# Mutating a minibinder against a mycobacterial PAS domain-containing protein

The target is a PAS domain-containing protein from Mycobacteriaceae, possibly just one domain of it: MHERRHLPPPTSAEGYLRQLPALALLDRLPTPMLGVELDGGIAYANPSCAGMLGYGDTATLSRSRLPHLLAGSEGRAPADCVETLRRSASAVVQWNHLEGYVIRGMVSSPMLLRKGDTLLLIGIVDVTDWLWETEYAHSG

The starting binder has 64 residues: SSEEKAELIKELMEAIDDKGLNAGRNMAFENVDEGKLTKDDLREVREHYRRVKREREARRRARQ

Folding the sequences together gives this model.
Amino acid sequence: MHERRHLPPPTSAEGYLRQLPALALLDRLPTPMLGVELDGGIAYANPSCAGMLGYGDTATLSRSRLPHLLAGSEGRAPADCVETLRRSASAVVQWNHLEGYVIRGMVSSPMLLRKGDTLLLIGIVDVTDWLWETEYAHSG
Amino acid sequence: SSEEKAELIKELMEAIDDKGLNAGRNMAFENVDEGKLTKDDLREVREHYRRVKREREARRRARQ
């Protein structure tokens, strides 16, 4: 872990933001964030993501693997799960909550798009309650 | 059958009471996904969900 506190204090808000470590910002976001390695390992999860999926802390969530977190995907090859998730930008994906129910989460486009990136970094919006209130309000 | 649907609806409403809003809602989603119920069949379940949710919010507010 490296700290860059020997730089001069920034003179602008933009300068301040440029010095902020990216992980500290992700940790504070109210939006669930998840970083998945190409082998299905969880390299990063913020507290909002842990809370959404019912984990007590990010460390416990990070010990899991993507096939376990995606509904119906236990036993699938991890690389296939990662590719499914990569293709699901702006789509609702079903996630396993630790208590055994499913969270319907809309996934973002990958935030790391550089060639050679080994990490799939996404945001997730929990839309379960919204779907329940809108999709099931008028039967048909 | 209509009797089977009524029993499923009763079970979903009981799950909301006993297991919580999230668990009951998940079971309702699953029954529609599996074709055991239609979205229309869930009208009473959704009304019960709202009643329980409102009651829990009211109790939380009164304790503060």

The site has two parts. A target helix carries Thr128, Leu131, the aromatics Trp132 and Tyr136, and the acidic Asp129, Glu133 and Glu135. Beside it, a target strand presents Tyr101, Val102 and Arg104. The binder's second helix spans both parts, while its third lies against the target helix.

All contacts and outcomes here are computed from the interfaces of predicted structures, not measured. Each trial mutates the working design, meaning the best binder so far, and its mutations are kept only if the variant ranks higher.

## Trial 1: Arg46→Glu

Arg46, on the binder's third helix, hydrogen-bonds to the backbone of target Trp132 and Tyr136 and rests against both, plus Ala137. With glutamate, computed binding goes down sharply, and the binder cannot be placed reliably. A likely reason is that a carboxylate cannot donate hydrogen bonds to backbone carbonyls.

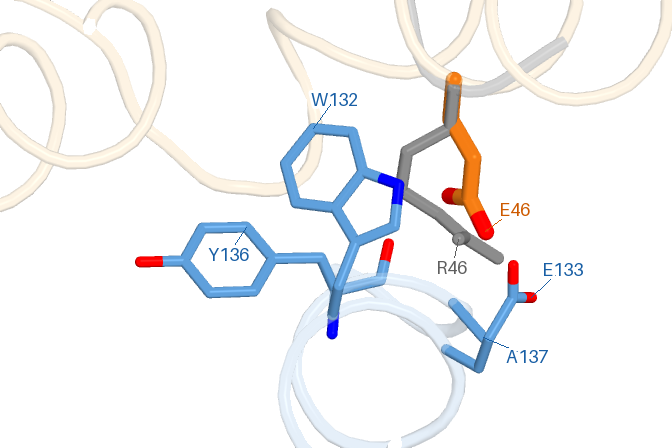
Arg46→Glu laid onto the earlier design's pose, with the old side chain gray, the new one orange, and target Trp132, Glu133, Tyr136 and Ala137 blue. Only one of the repeated predictions is pictured each time, with dashes for its possible hydrogen bonds; only those that persist from model to model count as bonds in the text.

## Trial 2: Asn22→Leu/Tyr49→Thr

Asn22, on the second helix, touches and hydrogen-bonds to target Tyr101. Tyr49, on the third, hydrogen-bonds to target Asp129 and leans on Trp132. The pair ranks far lower and gives no dependable pose. Losing either the amide or the ring could be responsible.

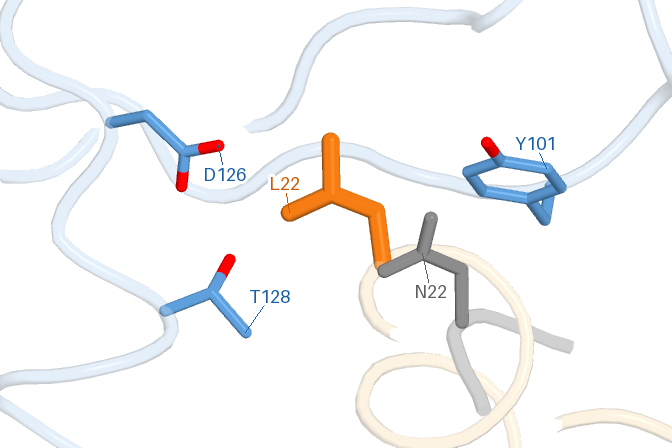
Asn22→Leu with target Tyr101, Asp126 and Thr128.

## Trial 3: Arg25→Val/Asn26→Arg

On the second helix, Arg25 forms a salt bridge with target Asp129 and lies against Thr128 and Trp132. Its neighbour Asn26 touches target Tyr101 and hydrogen-bonds to the Val102 backbone. Together these mutations are expected to hurt. The binding mode becomes uncertain, so moving the arginine one position along apparently fails to replace the original contacts.

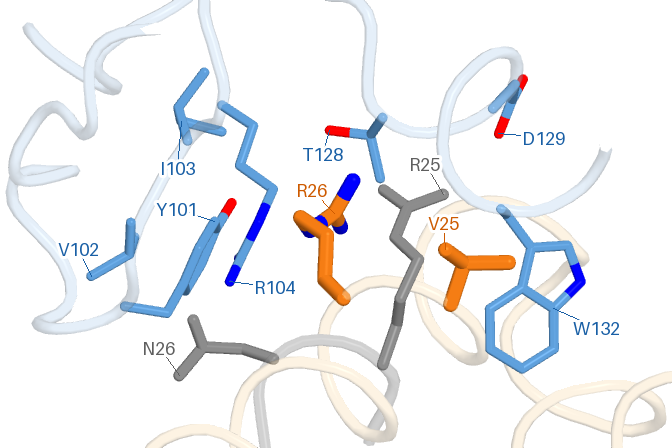
Arg25→Val/Asn26→Arg with target Tyr101, Val102, Asp129 and Trp132.

## Trial 4: Arg25→Glu/Ala28→Arg

This reverses the charge facing target Asp129 and enlarges binder Ala28, which sits against target Trp132. Computed binding drops steeply, with no trustworthy placement. Charge repulsion and crowding of the tryptophan are both plausible, and this trial cannot separate them.

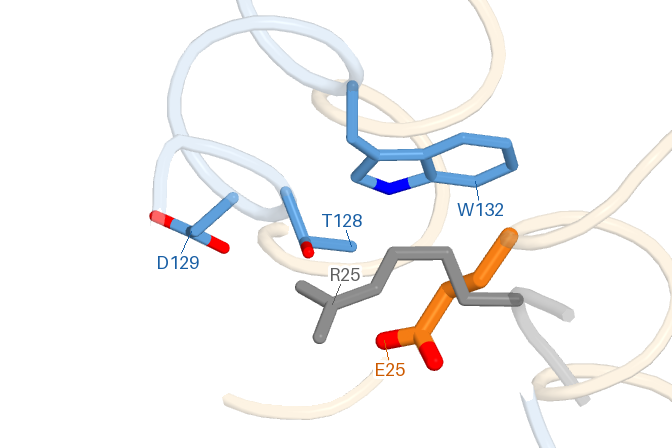
Arg25→Glu laid onto the earlier design's pose, near target Thr128, Asp129 and Trp132.

## Trial 5: Tyr49→Phe

Binder Tyr49 offers its hydroxyl to target Asp129 and its ring to Trp132. With the hydroxyl removed, computed binding goes up by a large margin, and Phe49 enters the working design.

The ring still meets Trp132, and binder Phe29 gains a contact with target Leu131. Binder Leu42 loses touch with Trp132, and binder Lys53 loses its salt bridge to Asp129. The contacts alone do not explain so large a gain. Perhaps the hydroxyl's bond does not repay the cost of shedding water, or a plain ring lets the helices settle better.

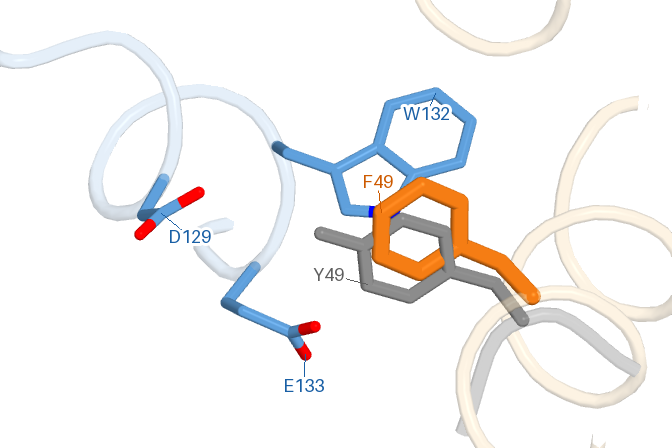
Tyr49→Phe with target Asp129, Trp132 and Glu133.

## Trial 6: Phe29→Asp

Phe29, on the second helix, now nestles among target Arg104, Leu131 and Trp132, linking the two parts of the site. Aspartate ranks far lower, and the complex is no longer predicted with confidence. A short, charged side chain probably leaves this largely nonpolar patch uncovered.

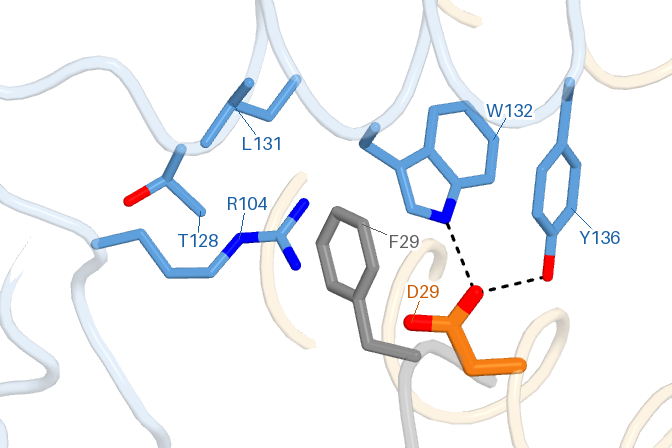
Phe29→Asp among target Arg104, Leu131, Trp132 and Tyr136.

## Trial 7: Phe29→Glu

The same ring, between target Arg104, Leu131 and Trp132, gives way to an acid one carbon longer than aspartate. Computed binding falls heavily, with no reliable pose. Any attraction to Arg104 seems a poor exchange for aromatic packing.

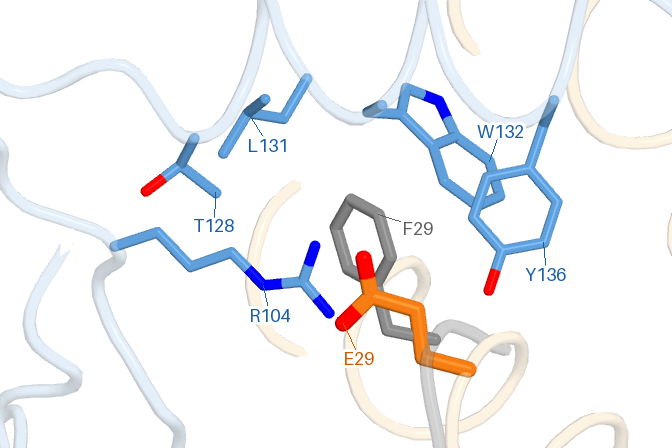
Phe29→Glu among target Arg104, Leu131, Trp132 and Tyr136.

## Trial 8: Asn26→Leu

Binder Asn26 contacts target Tyr101 and Val102 and hydrogen-bonds to the latter's backbone. Leucine is expected to hurt badly, and it leaves the docking uncertain. The two side chains are similar in size, which suggests that the amide's bond to the strand is what matters.

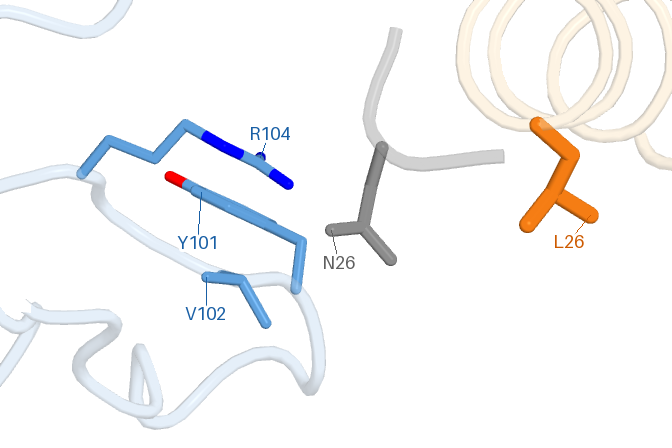
Asn26→Leu laid onto the earlier design's pose, beside target Tyr101, Val102 and Arg104.

## Trial 9: Arg25→Val/Lys39→Tyr

Binder Arg25 pairs with target Asp129 and touches Thr128 and Trp132. Lys39, on the third helix, now hydrogen-bonds to the backbone of target Leu131 and Thr134 and lies along Glu135 and Tyr136. The variant ranks far lower and has no well-defined placement. Removing two positive charges opposite an acidic helix may be the cause.

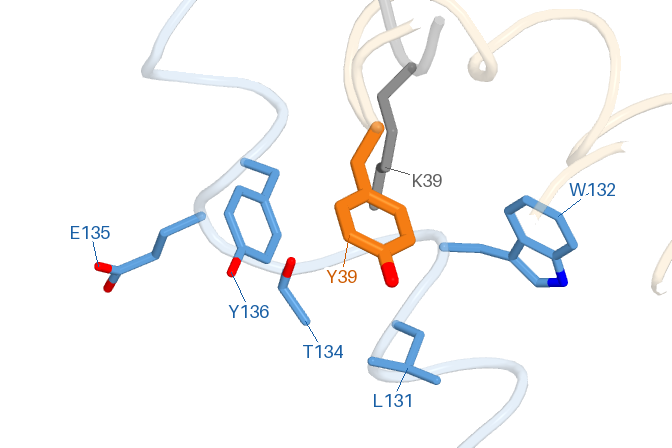
Lys39→Tyr with target Leu131, Thr134, Glu135 and Tyr136.

## Trial 10: Asn22→Gly

Glycine removes the binder side chain that touches and hydrogen-bonds to target Tyr101. Computed binding goes down a long way, and no convincing pose emerges. Beyond the lost contact, glycine's flexibility may weaken the second helix.

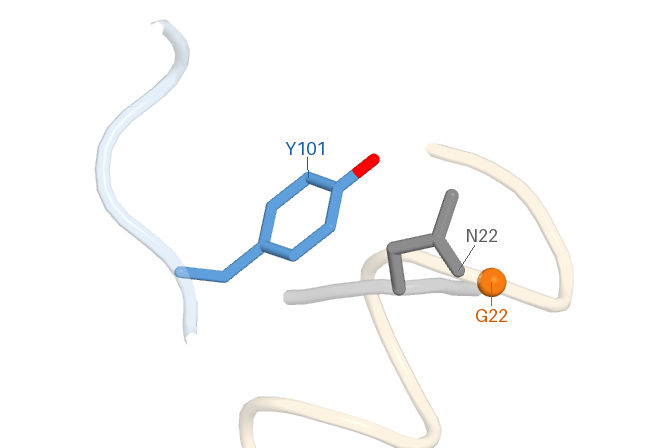
Asn22→Gly beside target Tyr101.

## Trial 11: Lys39→Val

Binder Lys39 reaches the backbone of target Leu131 and Thr134 while contacting Glu135 and Tyr136. Valine ranks lower. It keeps only the Tyr136 contact, presumably because it lacks both the reach and the amine needed for the rest.

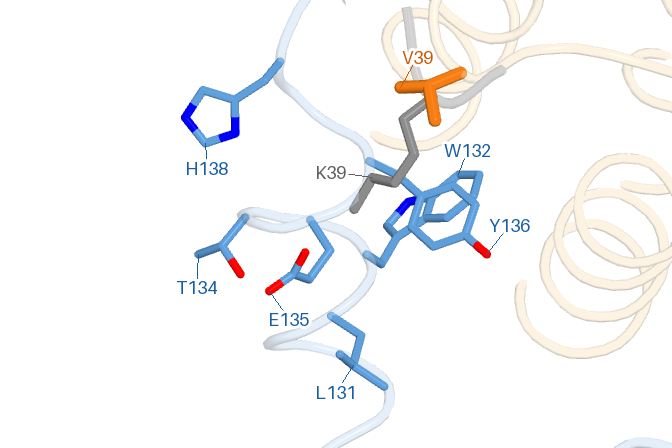
Lys39→Val with target Leu131, Thr134, Glu135 and Tyr136.

## Trial 12: Phe29→Ser/Lys39→His

Binder Phe29 sits among target Arg104, Leu131 and Trp132, and binder Lys39 bonds to the target backbone nearby. Replacing both is expected to hurt greatly. The predicted arrangement is too uncertain to read, but the result fits the losses seen when either position changes alone.

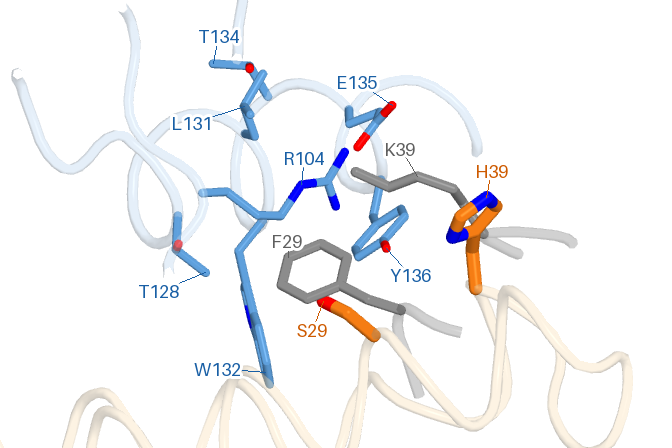
Phe29→Ser/Lys39→His with target Arg104, Leu131, Trp132, Glu135 and Tyr136.

## Trial 13: Arg46→Glu

This mutation returns in the Phe49 background, where binder Arg46 contacts only target Trp132. It ranks far lower, without a credible pose. Since there are no backbone hydrogen bonds to lose this time, negative charge near the acidic target helix may itself be a problem.

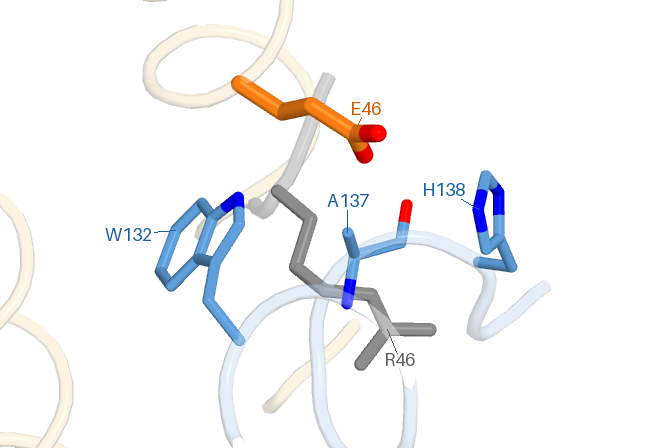
Arg46→Glu with target Trp132, Ala137 and His138.

## Trial 14: Asn22→Leu/Arg50→His

Binder Asn22 hydrogen-bonds to target Tyr101, and Arg50, on the third helix, forms a salt bridge with target Glu133. Computed binding goes down sharply.

Leu22 still touches Tyr101 but cannot hydrogen-bond to it, and His50 makes a hydrogen bond in place of the salt bridge. Binder Leu42 gains contact with target Tyr136, while binder Val45 loses contact with Trp132. Either weakened polar interaction could account for the drop.

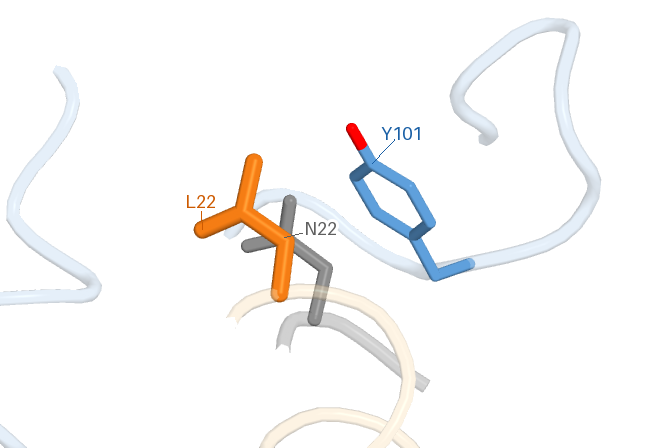
Asn22→Leu beside target Tyr101.

## Trial 15: Phe49→Gln

Binder Phe49 rests its ring against target Trp132. Glutamine ranks far lower, and the binder's position becomes unclear. A flexible polar side chain probably covers the indole poorly. Taken with the tyrosine comparison, this points to a preference for a nonpolar ring.

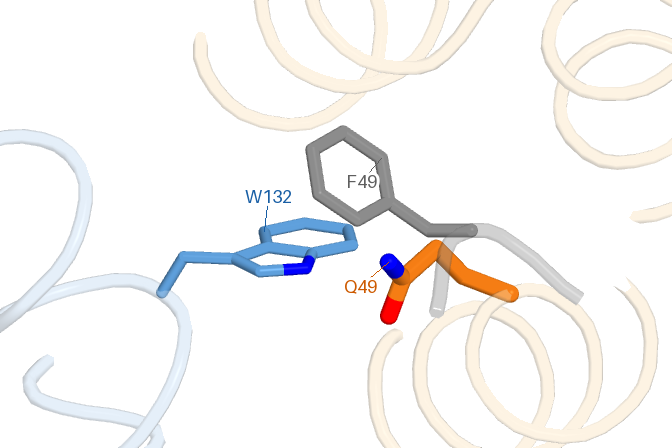
Phe49→Gln beside target Trp132.

## Trial 16: Asn22→Ile

A branched hydrocarbon replaces the binder amide that bonds to target Tyr101. The change is expected to hurt severely. Ile22 keeps touching Tyr101 without the hydrogen bond, and binder Arg50 loses its salt bridge to target Glu133. Glycine, leucine and isoleucine all lack the amide, making that bond the likeliest common thread.

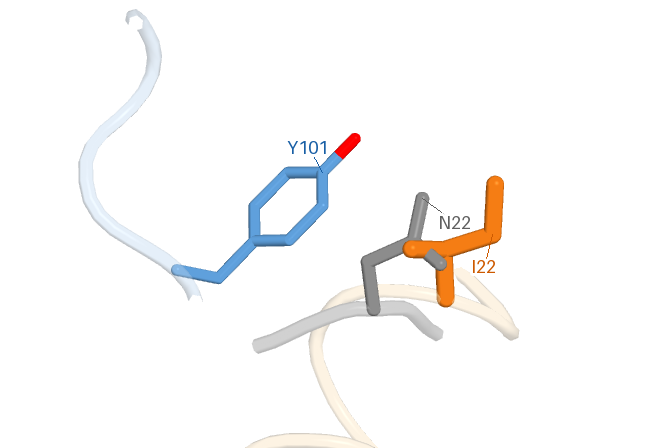
Asn22→Ile beside target Tyr101.

## Trial 17: Arg25→Glu

Binder Arg25, which pairs with target Asp129 and lies over Thr128 and Trp132, now has its charge reversed on its own. Computed binding plunges, leaving no dependable pose. The reversal is thus enough without a change at binder Ala28, probably because it turns a salt bridge into repulsion.

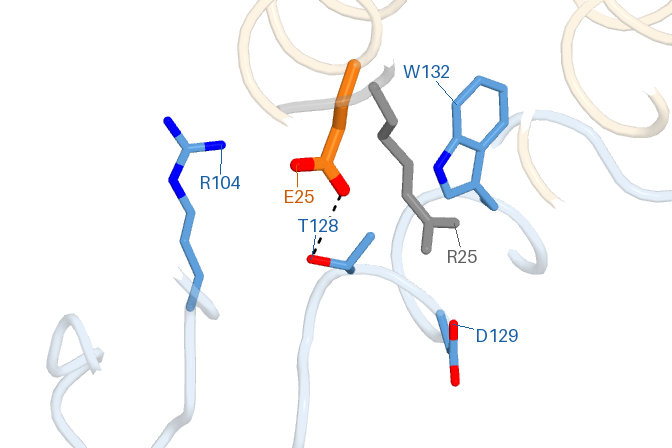
Arg25→Glu with target Arg104, Thr128, Asp129 and Trp132.

## Trial 18: Ala23→Ile/Arg46→Lys

Ala23, on the second helix, has no consistent contact with the target, while binder Arg46 touches target Trp132. The variant ranks higher, and both mutations join the working design.

Ile23 reaches target Tyr101. Lys46 lies against target Trp132 and Tyr136 and hydrogen-bonds to their backbone, as arginine does in the starting binder. The gain could come from the added nonpolar contact, the restored bonds or both, since neither mutation is tested alone.

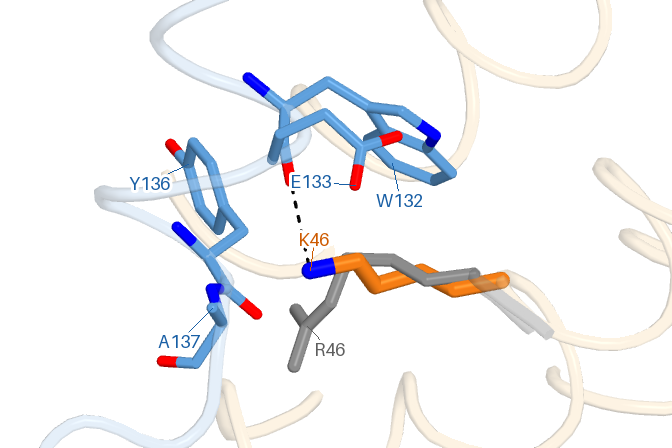
Arg46→Lys with target Trp132, Glu133, Tyr136 and Ala137.

## Trial 19: Phe29→Leu

In the new working design, Phe29 contacts target Arg104, Thr128, Leu131, Trp132 and Tyr136. With leucine, computed binding goes down steeply. Leu29 retains only Arg104 and Trp132, although binder Asn26 gains packing against target Val102 and binder Asp33 a hydrogen bond to target Gln94. Being hydrophobic is apparently not enough here without the breadth of the ring.

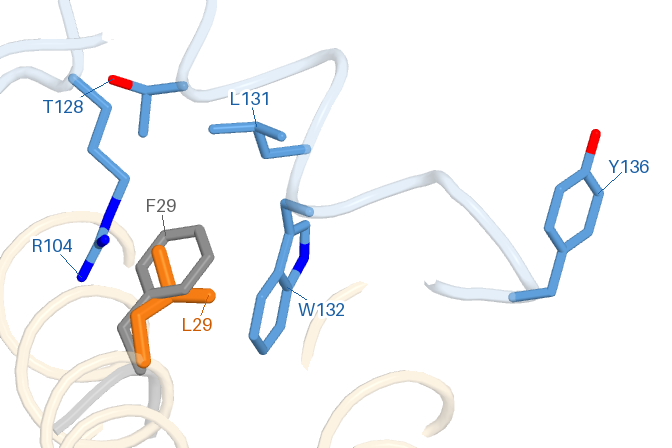
Phe29→Leu among target Arg104, Thr128, Leu131, Trp132 and Tyr136.

## The final design and what the target favors

The best design carries Ala23→Ile/Arg46→Lys/Tyr49→Phe: SSEEKAELIKELMEAIDDKGLNIGRNMAFENVDEGKLTKDDLREVKEHFRRVKREREARRRARQ

It ranks far higher than the start, and its interface is predicted with confidence.

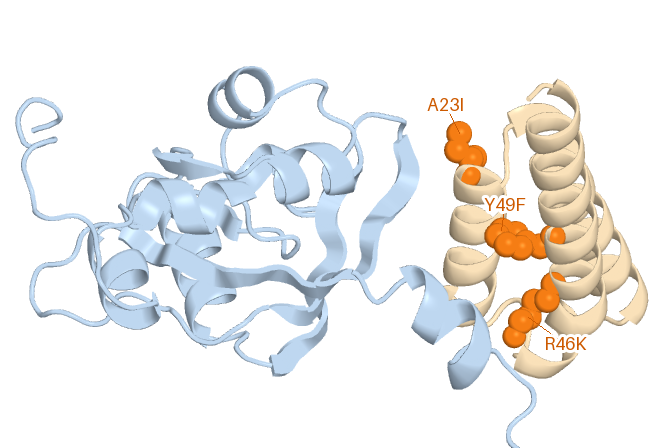
The whole final complex, with the target pale blue, the binder pale orange and the side chains that differ from the start as orange spheres.

The predictions favor a nonpolar aromatic core around target Trp132, built from phenylalanine at binder positions 29 and 49. Binder Ala28, Val32 and Leu42 add packing against target Trp132 or Tyr136, though none is tested alone. Along the target strand, the favored side chains are amides, with binder Asn22 bonding to Tyr101 and binder Asn26 to the Val102 backbone. Binder Ile23 may add useful cover for Tyr101.

Facing the acidic target helix, the predictions favor long, positive side chains. Binder Arg25 pairs with target Asp129, and binder Lys39 and Lys46 lie against target Tyr136. Binder Arg50 pairs with target Glu133, although its own contribution is not isolated.

The changes to avoid, by these predictions, are acids at binder positions 25, 29 and 46, smaller or more polar replacements for either phenylalanine, nonpolar replacements for the two asparagines, and shortening Lys39 to valine.